Side-chain changes in a minibinder for a bacterial methyltransferase

The target was a class I SAM-dependent methyltransferase from Gammaproteobacteria: MTTPHQAVARIIDTTQPQTLLVCGVLAEEAGRHWQLHNKHSHLTTLTETSLKDAFPLPEIQDLALVTDVLEHLPRAQGEILLGQLRNYGTHQIAVVVKPDHGWSFTDFIALGFRRQAELESDGEPSTLYTYNIDTYNHKRAWNNPDNWANPEMWGKAWW

The starting binder had this sequence: MTLEEKFEKMKEVLEKQPKKIRIVLERILFNQVDEGFENEEEYEEFKRKILKYHFGEEMKKAMGFTDEDVERAKKILDLFKDLFIKNR

The predicted pose of the binder on its target:
Amino acid sequence: MTTPHQAVARIIDTTQPQTLLVCGVLAEEAGRHWQLHNKHSHLTTLTETSLKDAFPLPEIQDLALVTDVLEHLPRAQGEILLGQLRNYGTHQIAVVVKPDHGWSFTDFIALGFRRQAELESDGEPSTLYTYNIDTYNHKRAWNNPDNWANPEMWGKAWW
Amino acid sequence: MTLEEKFEKMKEVLEKQPKKIRIVLERILFNQVDEGFENEEEYEEFKRKILKYHFGEEMKKAMGFTDEDVERAKKILDLFKDLFIKNR
Repeated sequence: MTTPHQAVARIIDTTQPQTLLVCGVLAEEAGRHWQLHNKHSHLTTLTETSLKDAFPLPEIQDLALVTDVLEHLPRAQGEILLGQLRNYGTHQIAVVVKPDHGWSFTDFIALGFRRQAELESDGEPSTLYTYNIDTYNHKRAWNNPDNWANPEMWGKAWW
Repeated sequence: MTLEEKFEKMKEVLEKQPKKIRIVLERILFNQVDEGFENEEEYEEFKRKILKYHFGEEMKKAMGFTDEDVERAKKILDLFKDLFIKNR
């Protein structure tokens, strides 16, 4: 079974992000490793304490990794994190989350994520959810990030 | 029904909707229709969460949704229910 580390590494390798946002321990480790080998990439690190003030982000992210954080964030903060990442045009978001944390499959699906894989490390299960702005984009104009976000909604609570 | 037929049916309905409603619903629905749900109860939960996350009071204010727009979204989600139930 794929580990969270392997899943995150594969996502970074296939995405080849020039802008990368990380939140959570595994995400931070993967982001630092990527940047060491890709010096022109821009790494943004969100911590639980910086989350409130992080939005709007200064640039659109090619990839956002969220690991090991939704399990202990206040629910409203987790909703803001995922909602803001989604609504400000992030091209791909990957979330690794453990079971029994108050976030159901249906929450992620309703936010526009897909369940990509069940993961395991040292007997501990987790689930990989991904959001990709282009997953069902049959090259339609409405999938342009400029058509997605309403600027007046930036910095608001969960929408 | 094939996956392609499901996409086409949803596309026909959603293309007739105001852009603000279409943009919100199309991505969410197109992401999930290929896997679908085991039963109607799971779809109703999915519907409730869509309405919560995208058509709640804060989003209505921010996106300029009227109560009529929210009711339109509910009707669209009800119309598509059978597309999302496995073996239907």

Every structure and outcome below is a computational prediction, and none has been checked by experiment.

The first design carried R27Q in the binder's second helix, and the model predicted improved binding. The arginine had hydrogen-bonded to target Y131 and rested against Y131 and W148. Glutamine kept the Y131 contacts and traded target W148 for Y136, suggesting that a shorter, neutral polar group suited this aromatic patch. R27Q was carried forward.

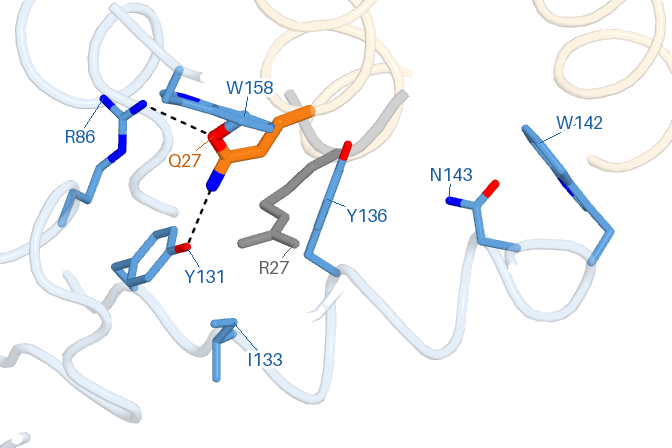
R27Q near target Y131, Y136 and W142, with the old side chain in gray, the new one in orange and target residues in blue. Throughout, dashed lines are the polar contacts of just the one model drawn; the description keeps to bonds found in a majority of the models.

As a result of K49Y, in the third helix, predicted affinity fell sharply. The lysine had lain against target T106 and formed a salt bridge with D107. Tyrosine cannot supply that charge, which may explain the loss, but the model found no reliable placement for this binder, so its new contacts were unknown. The mutation was dropped.

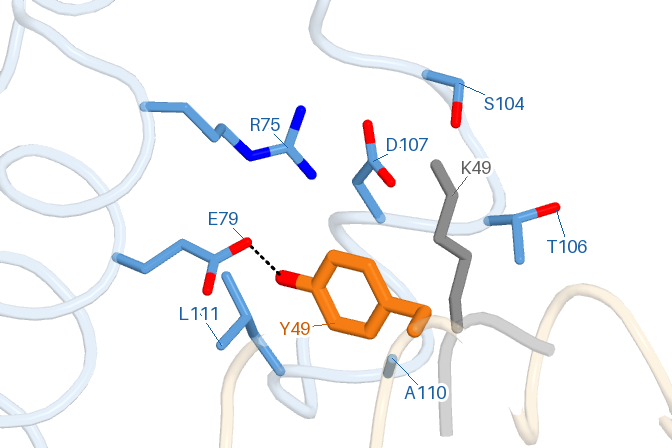
K49Y with target S104, T106 and D107.

With N31H and Q32N in the second helix, the binder was predicted to fall far short of the best design so far. Binder N31 had hydrogen-bonded to the backbone of target G112 and, through its own backbone, to R114. Histidine merely leaned on target R114 and Y136. N32 stayed against target I109 and added a bond to its backbone, but the binder shifted. Losing the N31 bonds was a plausible cause, though neither mutation was tried alone. Both were discarded.

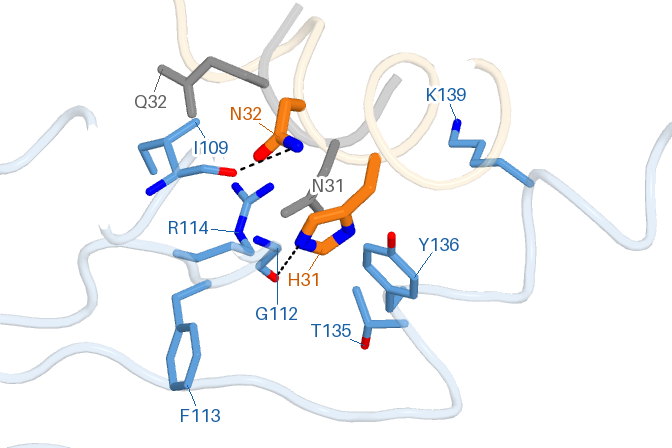
N31H and Q32N with target I109, G112, R114 and Y136.

Against the best design so far, K20M with F46I likely won on binding, according to the model. In the second helix, K20 had made no lasting contact, whereas methionine packed against target E152 and M153. In the third, the smaller isoleucine kept contact with target I109 and exchanged A110 for T106. Binder Q32 also gained a bond to the target F113 backbone, while Q27 left target Y131. Better nonpolar packing may have helped, but the credit could not be divided. Both mutations were kept.

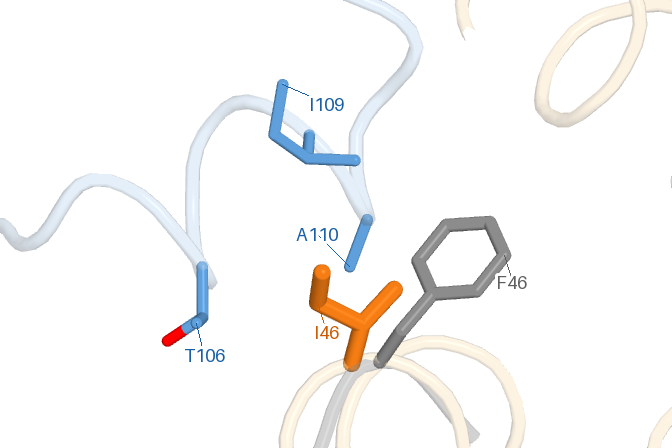
F46I with target T106, I109 and A110.

The model's output for E26Y and E35K, both in the second helix, was greatly impaired binding. The glutamates had formed salt bridges with target R140 and R114, respectively. Y26 lay against target W142 instead, K35 put a positive charge beside R114, and the binder moved. Giving up both acids on this arginine-bearing surface probably contributed, and the pair was rejected.

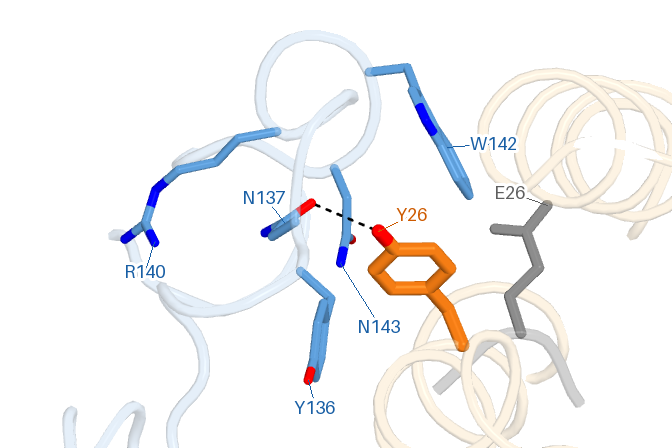
E26Y with target Y136, R140 and W142.

After R22H, also in the second helix, predicted affinity decreased. The arginine had only grazed target W142, and histidine made no stable contact. Binder M20 came away from target E152 and M153, but the contacts at position 22 itself did little to explain the result. Arginine was retained.

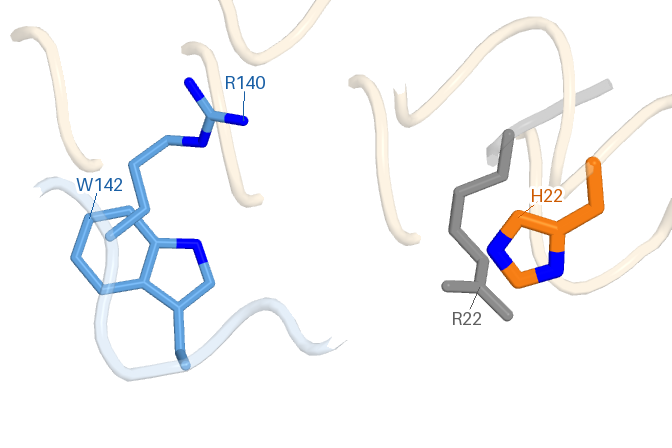
R22H with target R140 and W142.

With M59K in the fourth helix, the binder was predicted to outperform the best design so far. Both side chains packed against target W159, and binder M63 gained contact with target A157. Lysine can lay its hydrocarbon stem on an aromatic ring while its charged tip stays in water, which may have suited this site. M59K joined the retained mutations.

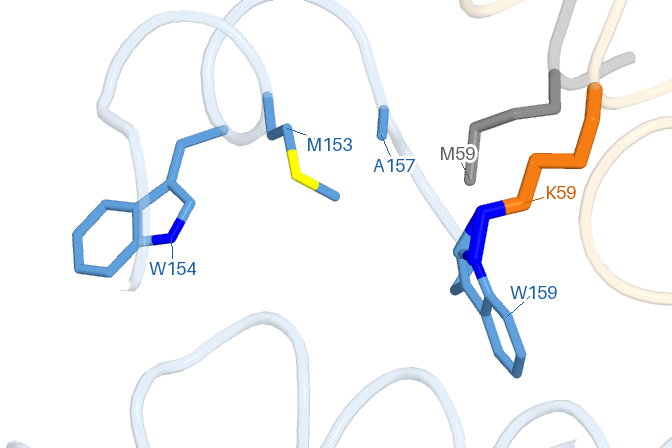
M59K with target M153, A157 and W159.

Against the best design so far, I23W likely lost on predicted binding. This second-helix isoleucine had sat against target N147. Tryptophan reached target N87, N150 and M153 instead, and binder F37 separated from target F105. The large ring may have disturbed the fit despite its wider reach, and it was not adopted.

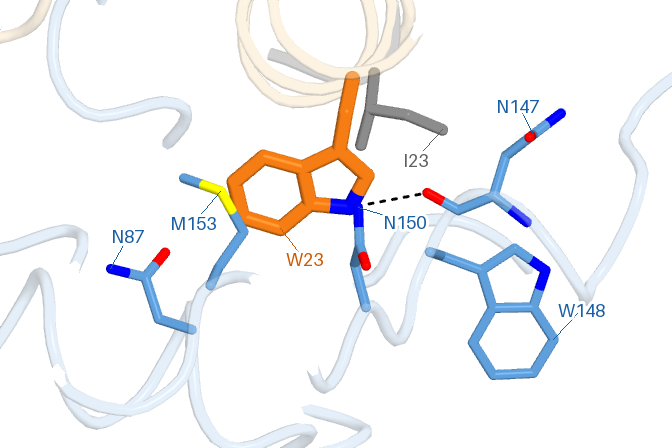
I23W with target N87, N147, N150 and M153.

For D69Y, in the fifth helix, the model reported essentially unaltered binding. Neither aspartate nor tyrosine made lasting contact with the target, so the new ring had nothing to pack against. The mutation was set aside.

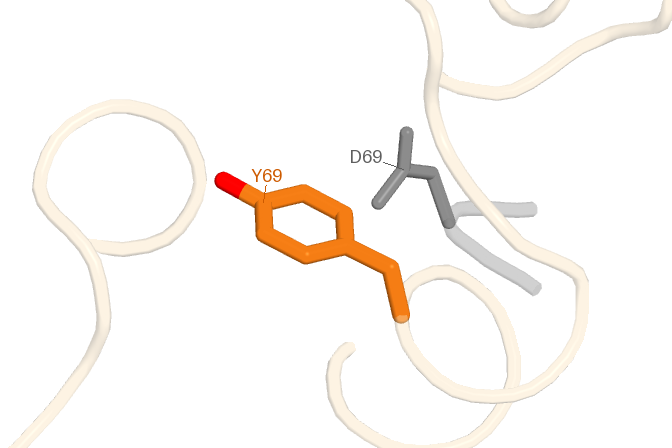
D69Y, with no target residue near enough to be drawn.

Following V24T in the second helix, predicted affinity held about level. Threonine resembles valine in shape but carries a hydroxyl group, and neither engaged the target steadily. Binder I28 gained contact with target A110 without evident benefit, and valine stayed.

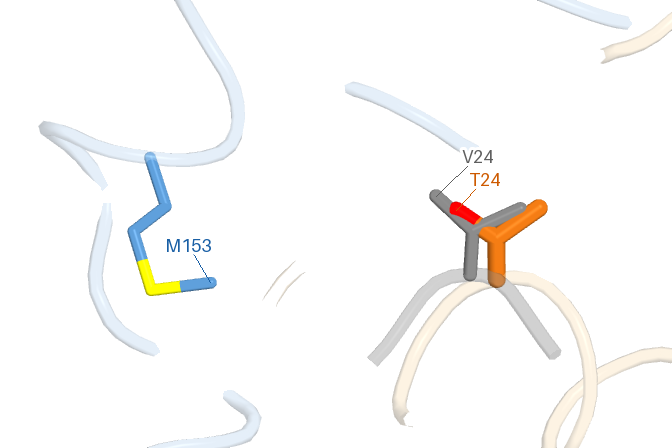
V24T with target M153.

With A62V in the fourth helix and D69Y in the fifth, the binder roughly matched the best design so far in predicted binding. Alanine had just brushed target K156. Valine packed against target A157, but binder M63 lost its own contact there, so the exchange may have cancelled out. Y69 again stayed clear of the target. Neither mutation was kept.

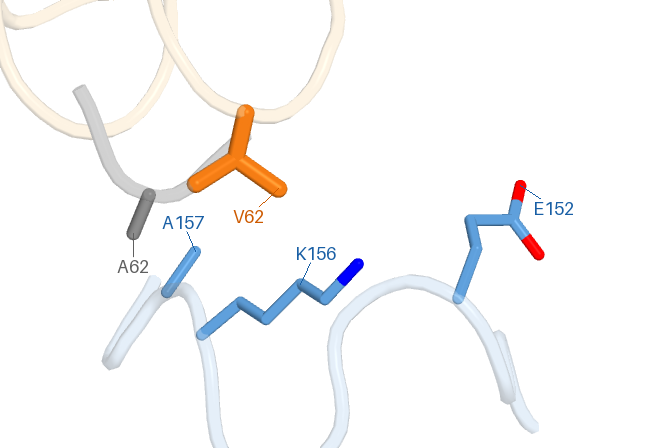
A62V with target E152, K156 and A157.

Against the best design so far, M20L with I50T likely lost by a wide margin in modelled binding. Leucine at position 20 met target W158 instead of M153. In the third helix, I50 had covered target A110, which the smaller, more polar threonine scarcely reached. Either change in packing could have been responsible, and new salt bridges from binder E26 and D34 to target R140 and K139 did not compensate. Both mutations were discarded.

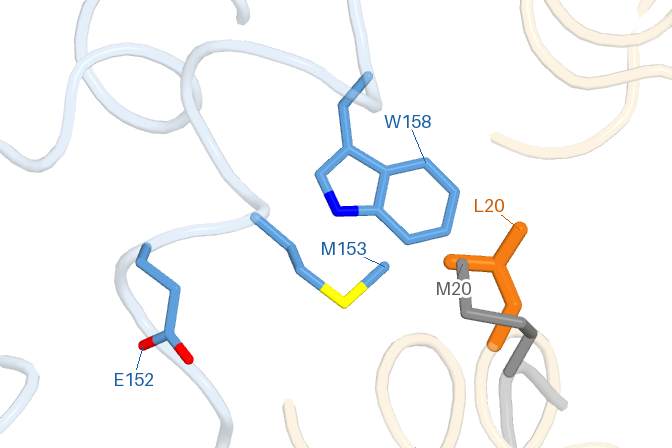
M20L with target E152, M153 and W158.

The prediction for K49L and Y53R, in the third helix, was severely impaired binding. Leucine still touched target T106 but gave up the lysine's hydrogen bonds to S104 and T106 and its salt bridge with D107. Binder Y53 had hydrogen-bonded to target R75 and D107 and lain against E79, A110 and L111. Arginine formed salt bridges with target E79 and D107, but approached the positive R75 and left A110. The pair was rejected. As with K49Y, removing the lysine accompanied a large loss, though Y53R may have shared the blame.

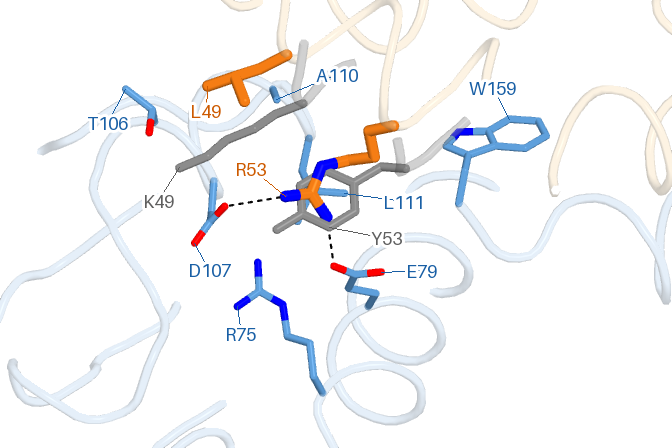
Y53R and K49L with target R75, E79, T106, D107 and L111.

As a result of I23L and I50W, predicted affinity dropped steeply. Leucine lost the contact that binder I23 had made with target N147. Tryptophan still met target A110, but the binder shifted and its Q32 lost the bond to the target F113 backbone. The bulky ring may have been hard to accommodate, although its effect was not isolated. Both isoleucines were retained.

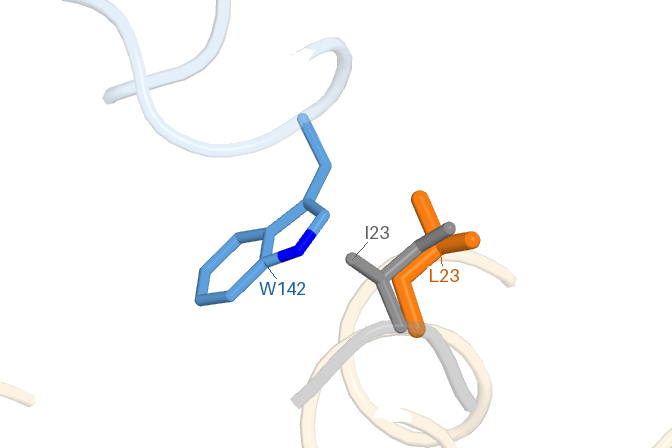
I23L with target W142, showing the old binder superimposed on the new pose.

With E26H in place, the binder was predicted to perform about as well as the best design so far. In this comparison the glutamate only skimmed target Y136 and N143. Histidine hydrogen-bonded to target N143 and nestled among W142, N147 and W148. However, binder F37 and E42 left target F105, and binder K59 left target W159, perhaps offsetting the gain. E26H was not carried forward.

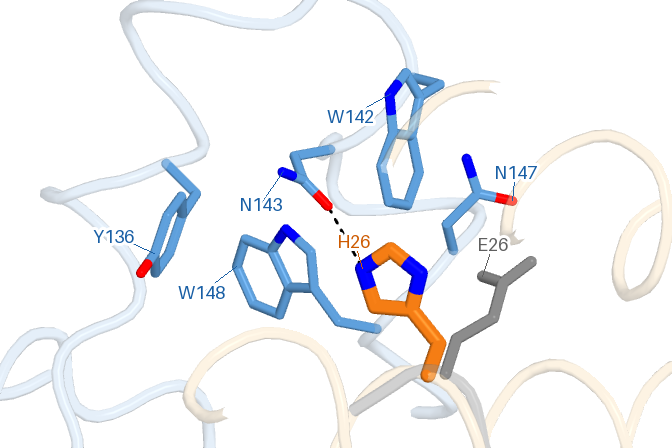
E26H with target W142, N143, N147 and W148.

Against the best design so far, M20I with I50M likely lost heavily on predicted binding. Isoleucine at position 20 failed to maintain the contact with target M153, while M50 still rested on target A110. The branched residue may have lacked methionine's reach, or the flexible M50 may have fitted less snugly. The pair was discarded without the causes being separated.

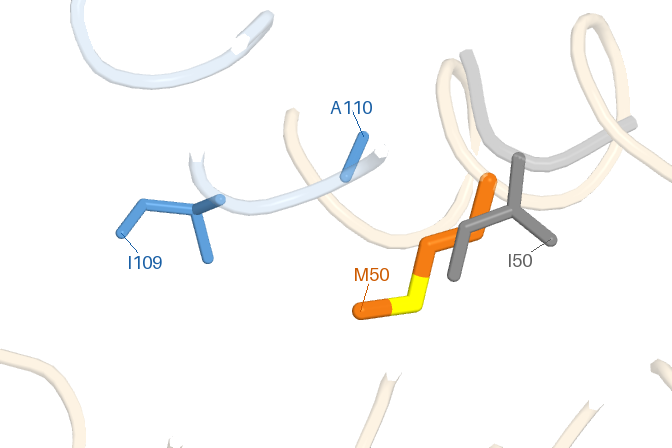
I50M with target I109 and A110.

The model's output for R22F was impaired binding. The arginine had only a glancing contact, here with target N147, and phenylalanine found no steady partner. The binder shifted, and its Q32 lost the bond to the target F113 backbone. Since histidine had also fared worse, arginine may have helped indirectly through its charge or its preference for helices. It was kept.

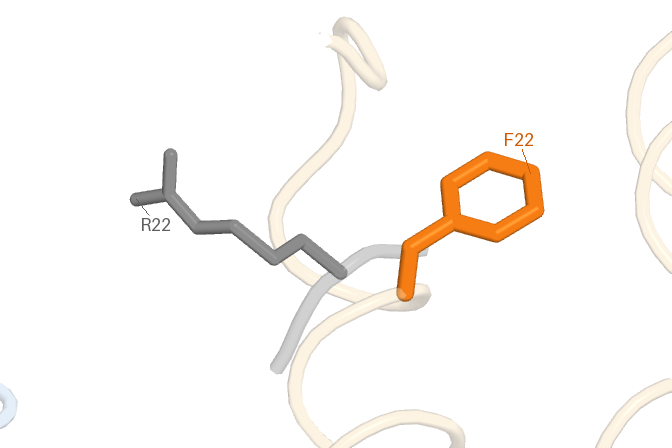
R22F, with the old binder superimposed on the new pose and no target residue near enough to be drawn.

As a result of E35R and I46M, predicted affinity decreased greatly. Binder E35 had lain at the edge of contact with target R114. Arginine hydrogen-bonded to the target R115 backbone but, like K35 earlier, brought a positive charge close to R114. M46 kept contact with target I109 and lost T106. Repulsion and poorer packing could both have contributed, and neither mutation was adopted.

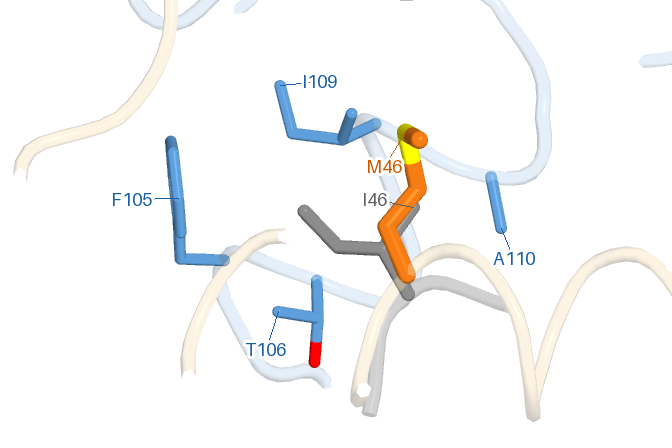
I46M with target F105, T106, I109 and A110.

The best design overall combined K20M, R27Q, F46I and M59K. It had a confidently modelled interface and was predicted to bind far better than the starting design. Its sequence was: MTLEEKFEKMKEVLEKQPKMIRIVLEQILFNQVDEGFENEEEYEEIKRKILKYHFGEEKKKAMGFTDEDVERAKKILDLFKDLFIKNR

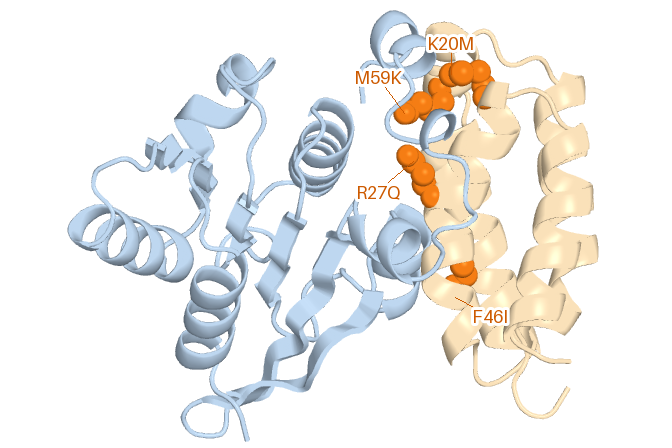
The final complex, with the target in pale blue, the binder in pale orange and the side chains that differ from the start as orange spheres.

The predictions favored a binder that met the target helix from F105 to L111 with both nonpolar and polar groups. Binder F37 and the isoleucines at 46 and 50 covered target F105, T106, I109 and A110. Lysine at 49 paired with target D107, and tyrosine at 53 combined packing with hydrogen bonds to target R75 and D107. Nearby, the amides N31 and Q32 bonded to the target backbone at G112 and F113, and acidic D34 paired with target R114. Toward the target's C terminus, the predictions favored methionine at 20 against target M153, isoleucine at 23 against N147 and lysine at 59 against W159. Glutamine at 27 and arginine at 22 were also preferred, although neither held a firm contact in the final complex.

The clearest changes to avoid were tyrosine at 49, tryptophan at 23, and histidine or phenylalanine at 22. Positive charge at 35 and replacements at 31, 32, 50 and 53 also looked unfavorable, but were seen only in paired mutations. The changes tried at 24, 62 and 69, like histidine at 26, made little predicted difference.